Nanobody variants against a Myxococcota phosphoribosylglycinamide formyltransferase

The site on this target, a phosphoribosylglycinamide formyltransferase from Myxococcota or possibly one domain of it, posed a problem of mixed chemistry. Its largely helical surface placed aliphatic side chains, which favor burial, beside glutamates, which are costly to take out of water. All structures and binding effects described here were computed, and none was measured.

Target sequence: MSDDLLGRVRAIIEALPETSEKLSHGSPTWWGGKRTFATFHSGSYDEGRPGVWIKLPEGAQEDLIATDPDRFYRPKYLGHKGWVGVRLVPRANWAEVESLLVEGYTTVAPKRALDQLK

Starting nanobody: QVQLVESGGGVVQPGRSLRLSCAASGFKFLFRRTGWYRQAPGKQRELVARIHGILIDTNYADSVKGRFTISRDNSKNTMYLQMNSLKPEDTAVYYCAALRWGFYKDEPDYWGQGTQVTVSS

This is the structural model for those sequences.
């Protein structure tokens, strides 16, 4: 199977209603409607380890890092806004990544899009 | 509210097949990690098969590999377990299960009420 980490993140997000992708400072970045909720980094901010940064509700960053600091970290630039960095190497838990991406999406998406998840 | 309803259980002879269904309301299978578990009398509940939501990936207990197939129909919001070549050891109550939307752990938060599968002569 391909080590296409970005492709897997993209496939998850593309299944969610009313999402879009643009490069932001060279990094793939996703909107749910008019607000961003995720960005992919190939490793320049985490010692060469690729990761996805996800906007999550208040408190979630601290809880995730406390639970498993090997997999979760405070990302540069966005960490002060409560985003969490999720490491995708050496082995990502893709069910977990999907759940976090969906949760991040639900914090920003318009109501009509959220209704399609039900 | 999340609800899961299993159906399709019954009494069958060894070597026969059954197909279990799990209908969900309050969430879509597409967006959740879900699976089938079973519990034989006097034993702990165990994972049978798991299917990931958007990234379709499956995982099976060793005891059922090659005989059971997990699947889903997103248009009907229904998850299935096709059980072929049934053995008496497969006798159990079968439960469908889902994780809560949002934060999750590897353990399910929601369960159906179960459907009995009995494999006997």
């Amino acid at each position: 199977m391909s080590d296409d980490l970005l492709g897997r993140v993209r496939a998850i997000i593309e299944a969610l209603p009313e999402t879009s992708e643009k490069l932001s400072h060279g990094s793939p970045t996703w909107w749910g409607g008019k607000r961003t909720f995720a960005t992919f980094h190939s490793g320049s901010y985490d010692e060469g380890r690729p990761g996805v940064w996800i906007k999550l509700p208040e408190g979630a960053q601290e809880d995730l890092i406390a639970t498993d600091p090997d997999r979760f970290y405070r990302p540069k630039y966005l960490g002060h806004k409560g985003w969490v960095g999720v490491r995708l190497v050496p082995r990502a838990n893709w069910a977990e990544v999907e759940s976090l991406l969906v949760e991040g999406y639900t914090t920003v998406a318009p109501k009509r899009a959220l209704d399609q998840l039900k | 509210q999340v609800q899961l309803v299993e159906s399709g259980g019954g009494v069958v002879q060894p070597g026969r097949s059954l197909r279990l269904s799990c209908a969900a309301s309050g969430f879509k299978f597409l967006f959740r990690r879900t699976g089938w578990y079973r519990q034989a009398p006097g034993k702990q509940r165990e994972l049978v098969a798991r299917i990931h939501g958007i990234l379709i990936d499956t995982n099976y207990a060793d005891s059922v590999k090659g005989r059971f197939t997990i699947s889903r129909d997103n248009s009907k919001n229904t998850m299935y377990l096709q059980m072929n070549s049934l053995k008496p050891e497969d006798t159990a109550v079968y439960y469908c299960a889902a994780l809560r939307w949002g934060f999750y752990k590897d353990e399910p938060d929601y369960w159906g009420q179960g459907t009995q599968v009995t494999v006997s002569s």

Numbering is sequential along each chain and follows no antibody scheme. CDR1, CDR2 and CDR3 are the binder's three recognition loops. Each candidate was made from the best design so far.

1. The binder bearing Ile54Val/Trp101Phe/Tyr104Ser was predicted to underperform the starting design. In CDR2, Ile54 had rested against target Ile12, Ala15 and Glu98. In CDR3, Trp101 had covered target Val102, Thr106 and Leu117, while Tyr104 had no steady partner. The candidate could not be placed reliably. Smaller side chains may have buried too little surface, but no single replacement could be blamed.

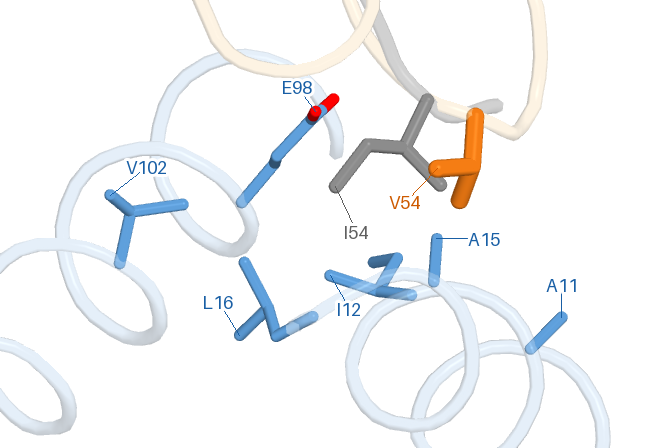
Ile54Val near target Ile12, Ala15 and Glu98, with the old side chain gray, the new one orange and target residues blue. Each close-up shows one of several predicted models, with close polar atoms joined by dashes; the text counts only contacts that most of the models share.

2. Benchmarked against the starting design, the Phe31Tyr/Tyr104Ser variant ranked lower for predicted binding. Phe31 in CDR1 had lain against target Leu16 and Leu117, whereas binder Tyr104 had made no lasting contact. The new binding geometry was uncertain, leaving the loss unexplained.

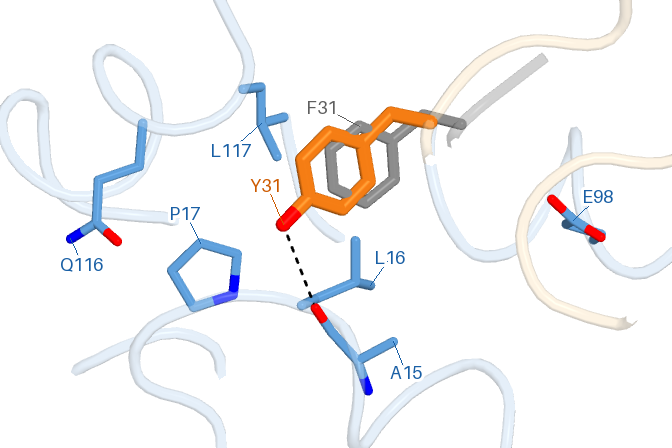
Phe31Tyr beside target Leu16, Pro17 and Leu117.

3. With Lys28Thr, predicted affinity diminished versus the starting design. Lys28 in CDR1 had hydrogen-bonded to the backbone of target Gln116 and lain along Leu117 and Lys118. No dependable complex emerged, but threonine was probably too short to do both jobs.

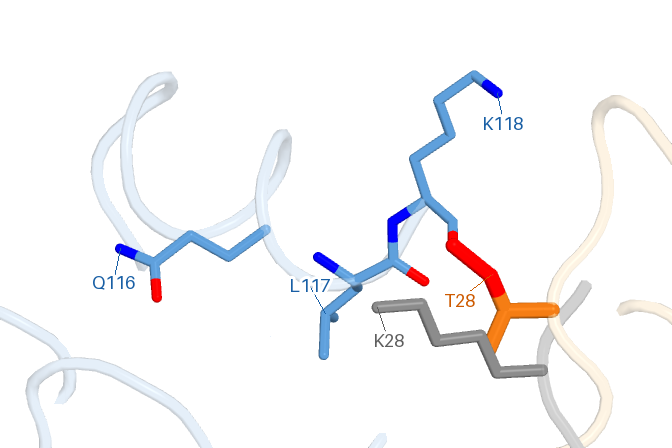
Lys28Thr beside target Gln116, Leu117 and Lys118.

4. The His52Phe/Phe103Ile variant was modelled as a worse binder than the starting design. His52 in CDR2 had touched target Ala95, and Phe103 in CDR3 had met target Ala60 and Leu64. With the candidate's position unresolved, the loss of either histidine's polarity or the CDR3 ring could have been responsible.

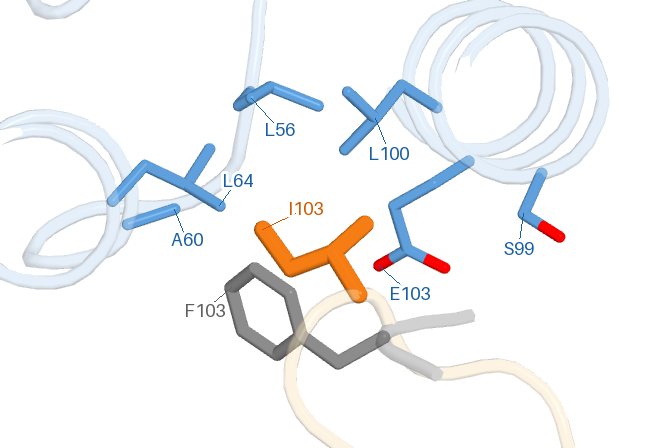
Phe103Ile near target Ala60, Leu64 and Leu100.

5. The computed effect of Gly102Leu on binding was negative. Gly102 in CDR3 had only grazed target Ser99 and Glu103. The candidate found no convincing placement, perhaps because leucine crowded the target helix or restricted a turn that glycine allowed.

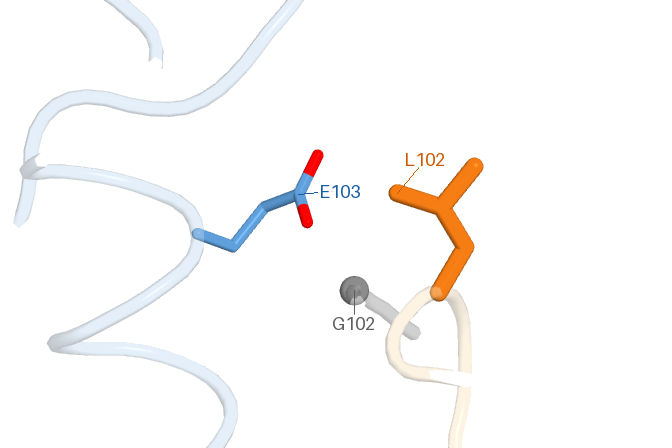
Gly102Leu beside target Glu103.

6. Ile54Trp was predicted to be unfavorable for binding. Binder Ile54 had fitted against target Ile12 and Ala15 while its backbone hydrogen-bonded to target Glu98. A bulky indole plausibly prevented that close approach, although the resulting structure was too uncertain to show it.

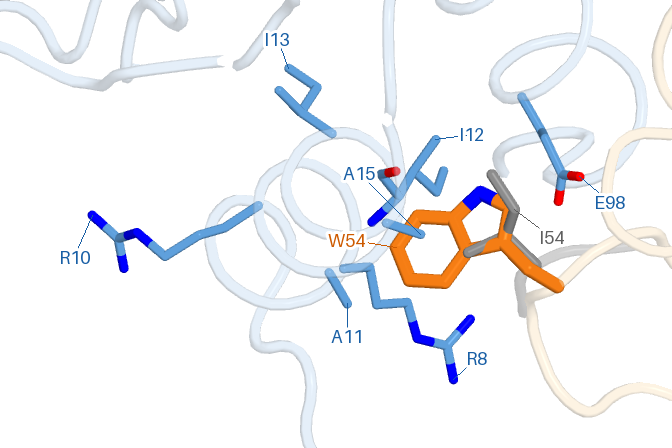
Ile54Trp, overlaid on the earlier design's pose, near target Ile12, Ala15 and Glu98.

7. The binder bearing Lys28Leu underperformed the starting design in the prediction. It had no well-defined position on the target. Leucine offered hydrocarbon for target Leu117 and Lys118 but no donor for the Gln116 backbone, suggesting that nonpolar contact alone was insufficient here.

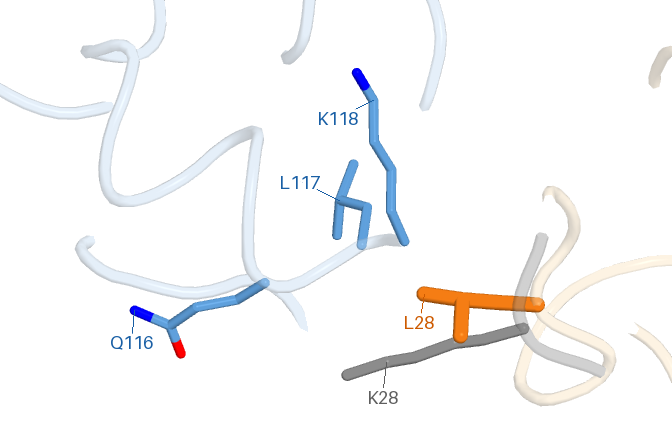
Lys28Leu, overlaid on the earlier design's pose, beside target Gln116, Leu117 and Lys118.

8. Against the starting design, the Phe31Trp/His52Phe variant ranked lower for computed binding. The replacements enlarged the rings that had faced target Leu16 and Leu117 from CDR1 and target Ala95 from CDR2. Crowding at either spot was possible, but no trustworthy arrangement was available to distinguish them.

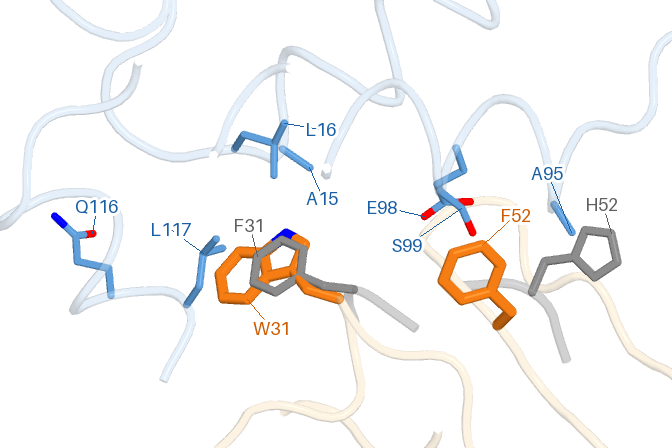
Phe31Trp/His52Phe with target Leu16, Ala95, Glu98 and Leu117.

9. With His52Ser/Trp101Tyr, predicted affinity improved greatly over the starting design. Binder Ser52 kept the contact with target Ala95 and added a hydrogen bond to Glu98, while binder Tyr101 retained only target Val102. The backbones of binder Gly53 and Gly102 gained hydrogen bonds to target Glu98 and Ser99, respectively, and binder Phe31 reached target Pro17. The smaller side chains may together have let both loops settle closer. Both replacements were carried forward.

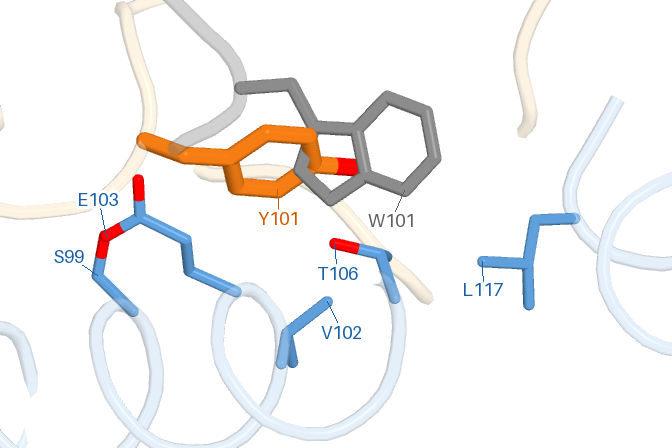
Trp101Tyr near target Val102, Thr106 and Leu117.

10. The Gly53Asn variant was predicted to be a far worse binder than the best design so far. The backbone of Gly53 in CDR2 had bonded to target Glu98, and the candidate no longer settled into a clear orientation. A side chain probably obstructed that approach or distorted the loop.

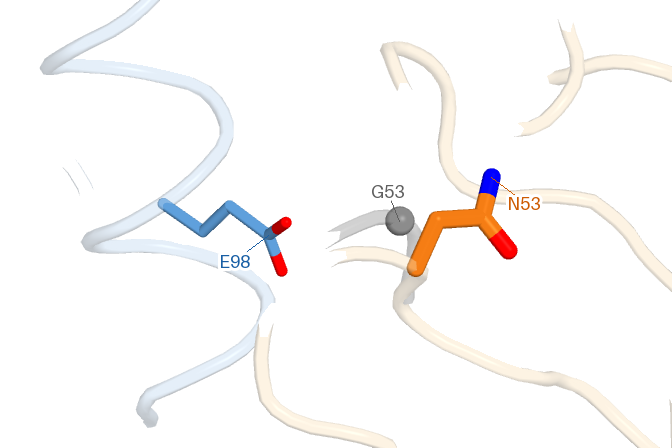
Gly53Asn beside target Glu98.

11. The modelled effect of Lys28Tyr/Tyr101Gln on binding was strongly negative. The binder lost both the amine that had bonded to target Gln116 and the ring that had covered target Val102. Either loss could have mattered, and the complex was too poorly defined to separate them.

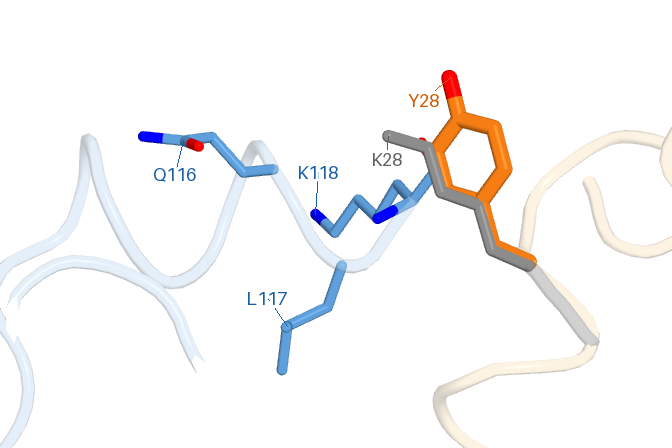
Lys28Tyr, overlaid on the earlier design's pose, beside target Gln116, Leu117 and Lys118.

12. Phe31Tyr/Leu55Thr/Phe103Ser was roughly neutral for predicted binding. Binder Tyr31 kept the ring's contacts and added a hydrogen bond to the backbone of target Ala15. Thr55 in CDR2 still met target Ile12 and Trp94, and its hydroxyl bonded to Glu98. Binder Ser103 gave up packing against target Asp63, Leu64 and Thr67 but made a backbone hydrogen bond to Ser99. Nearby, binder Tyr104 reached target Leu64 and binder Lys105 left target Glu96. Polar gains apparently offset lost packing, and the set was not carried forward.

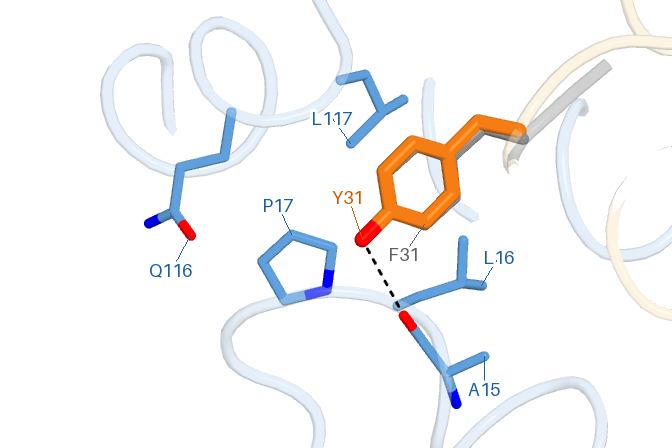
Phe31Tyr near target Ala15, Leu16, Pro17 and Leu117.

13. The binder bearing Gly53Arg/Gly102Asn was predicted to fall far short of the best design so far. The two glycines had offered their backbones to target Glu98 and Ser99, respectively. No credible bound arrangement remained, consistent with one or both positions having little room for a side chain.

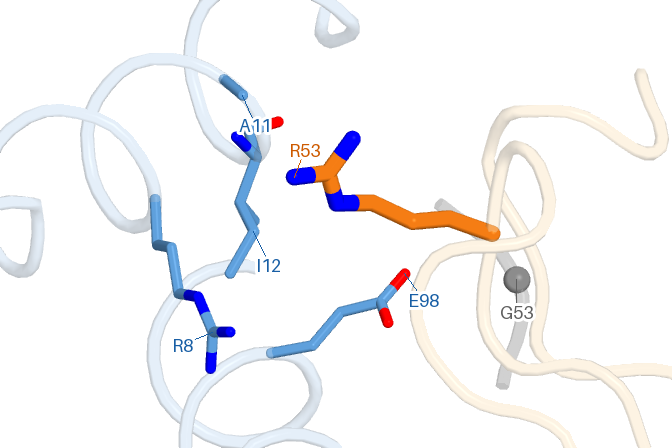
Gly53Arg near target Arg8, Ile12 and Glu98.

14. Benchmarked against the best design so far, the Ile56Gly/Phe103Arg/Lys105Ser variant ranked higher for predicted binding. Binder Phe103 had leaned on target Asp63, Leu64 and Thr67, whereas arginine lay against Ala60 and Leu64 and formed salt bridges with target Asp63 and Glu103. Binder Ser105 lost lysine's contact with target Glu96, and position 56 in CDR2 had no steady partner before or after. Charge pairing was a plausible cause, though not isolated. All three replacements were kept.

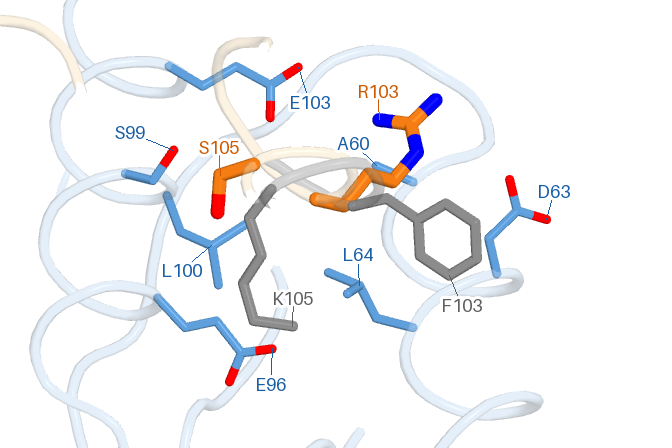
Phe103Arg/Lys105Ser with target Asp63, Leu64, Glu96 and Glu103.

15. With Lys28Thr, expected affinity diminished versus the best design so far. Binder Lys28 had hydrogen-bonded to the backbones of target Gln116 and Leu117 and packed along Leu117 and Lys118. Threonine merely brushed these residues, and binder Ile54 lost touch with target Leu16. Lysine's reach appeared to matter at the end of the target chain.

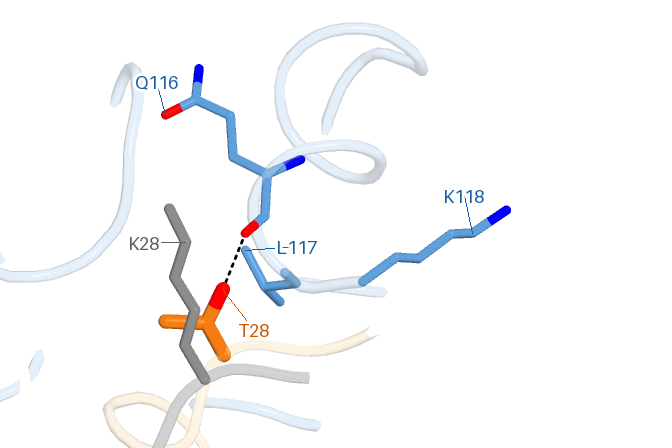
Lys28Thr with target Gln116, Leu117 and Lys118.

16. The Phe31Gln variant was modelled as a far worse binder than the best design so far. Binder Phe31 had covered target Leu16 and Leu117, and the candidate could not be positioned with confidence. A flexible polar amide was probably a poor substitute for a ring against these leucines.

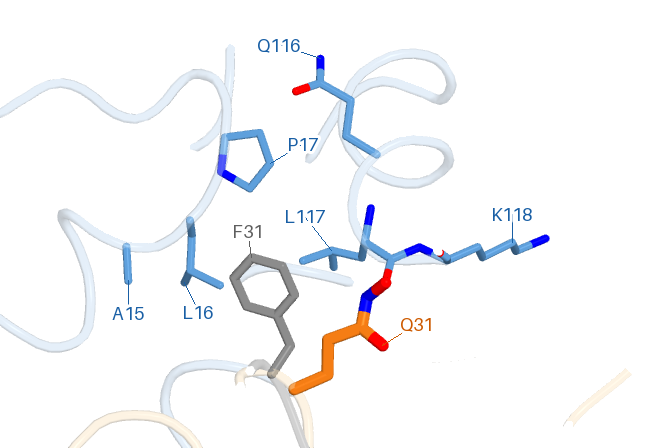
Phe31Gln near target Leu16, Pro17 and Leu117.

17. The predicted effect of Lys28Thr/Gly102Ser on binding was strongly negative. Binder Thr28 only skimmed target Lys118, and binder Ser102 lost glycine's backbone hydrogen bond to target Ser99. Binder Arg33 and Ser52 also left target Ala95, although binder Arg103 gained packing against target Leu100 and Glu103. The drop exceeded that for Lys28Thr alone, suggesting that even a small side chain at binder position 102 was costly.

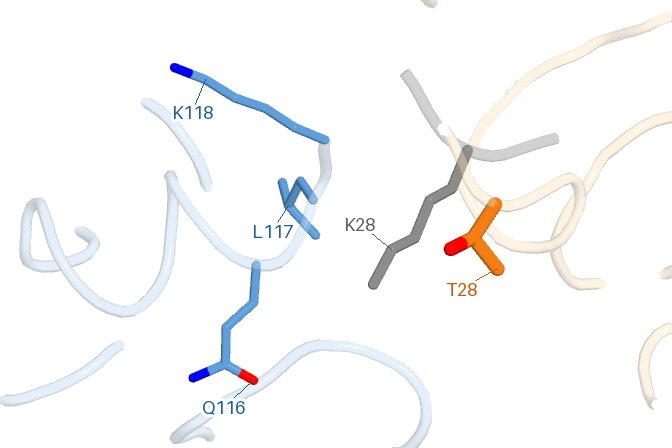
Lys28Thr near target Gln116, Leu117 and Lys118.

18. Arg100Pro was computed to be unfavorable for binding. Both residues at this CDR3 position scarcely reached target Ser99, and neighboring binder residues even gained contacts, so the contacts did not explain the result. Proline may have constrained the loop or removed a useful charge near an acidic surface.

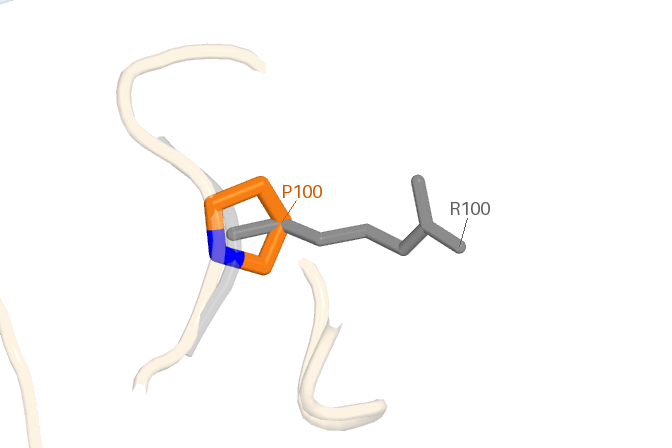
Arg100Pro, with no target residue close enough to be drawn.

19. The binder bearing Tyr104Val was predicted to outperform the best design so far. Tyr104 in CDR3 had only brushed target Asp63, whereas valine nestled against target Leu64, Glu96 and Leu100. Binder Tyr101 extended onto target Glu103 and Thr106. Binder Arg103 gained a backbone hydrogen bond to target Ser99 while giving up Ala60, Leu64 and the Asp63 salt bridge. The compact branched side chain seemed to seat the loop better, and it was kept.

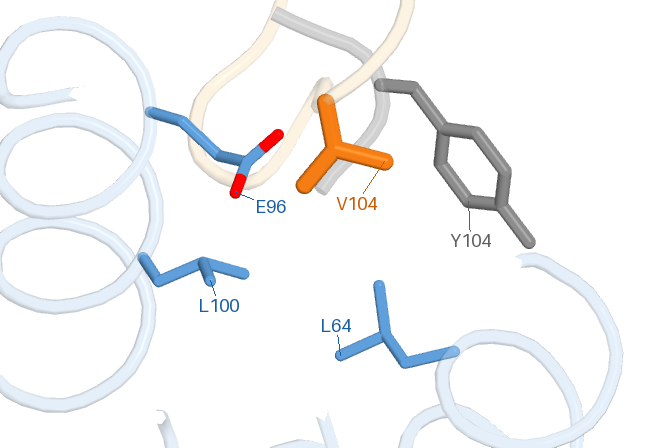
Tyr104Val, with the old binder overlaid on the new pose, beside target Leu64, Glu96 and Leu100.

The best design overall was candidate 19, which carried His52Ser/Ile56Gly/Trp101Tyr/Phe103Arg/Tyr104Val/Lys105Ser. It was predicted to bind far better than the start, with a confidently modelled interface.

Final sequence: QVQLVESGGGVVQPGRSLRLSCAASGFKFLFRRTGWYRQAPGKQRELVARISGILGDTNYADSVKGRFTISRDNSKNTMYLQMNSLKPEDTAVYYCAALRYGRVSDEPDYWGQGTQVTVSS

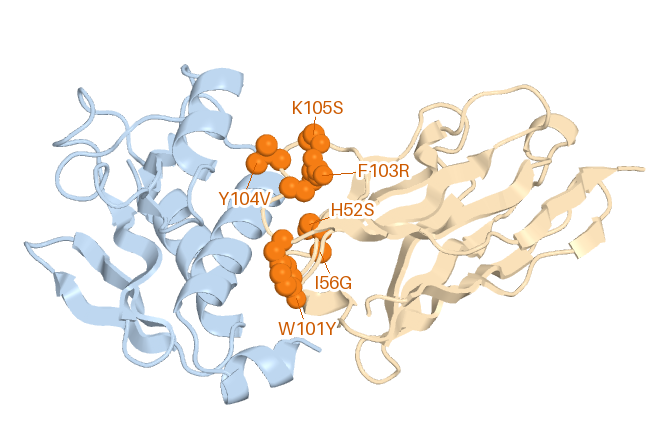
The whole final complex, with the target pale blue, the binder pale orange and side chains that differ from the start as orange spheres.

In CDR1, the predictions favored lysine at 28 to reach the backbone of target Gln116, and an aromatic ring at 31 against target Leu16 and Leu117. Phenylalanine served there, with tyrosine tolerated in one combination. In CDR2, they favored Ser52, Gly53, Ile54 and Leu55, with the last three directing backbone hydrogen bonds at target Glu98 and the aliphatic side chains covering the patch around target Ile12. In CDR3, they favored Arg100, which finally paired with target Glu103, along with Tyr101 over target Val102, Gly102 and Arg103 presenting backbone to target Ser99, and Val104 against target Leu64 and Leu100. Support for binder Ser52, Tyr101 and Arg103 came only from combined replacements.

The predictions argued against adding side chains at binder positions 53 and 102, replacing Lys28, or placing tryptophan at 54, glutamine at 31 or proline at 100. Overall, they favored loops compact enough to bring their backbones up to target Glu98 and Ser99, flanked by closely fitted nonpolar contacts.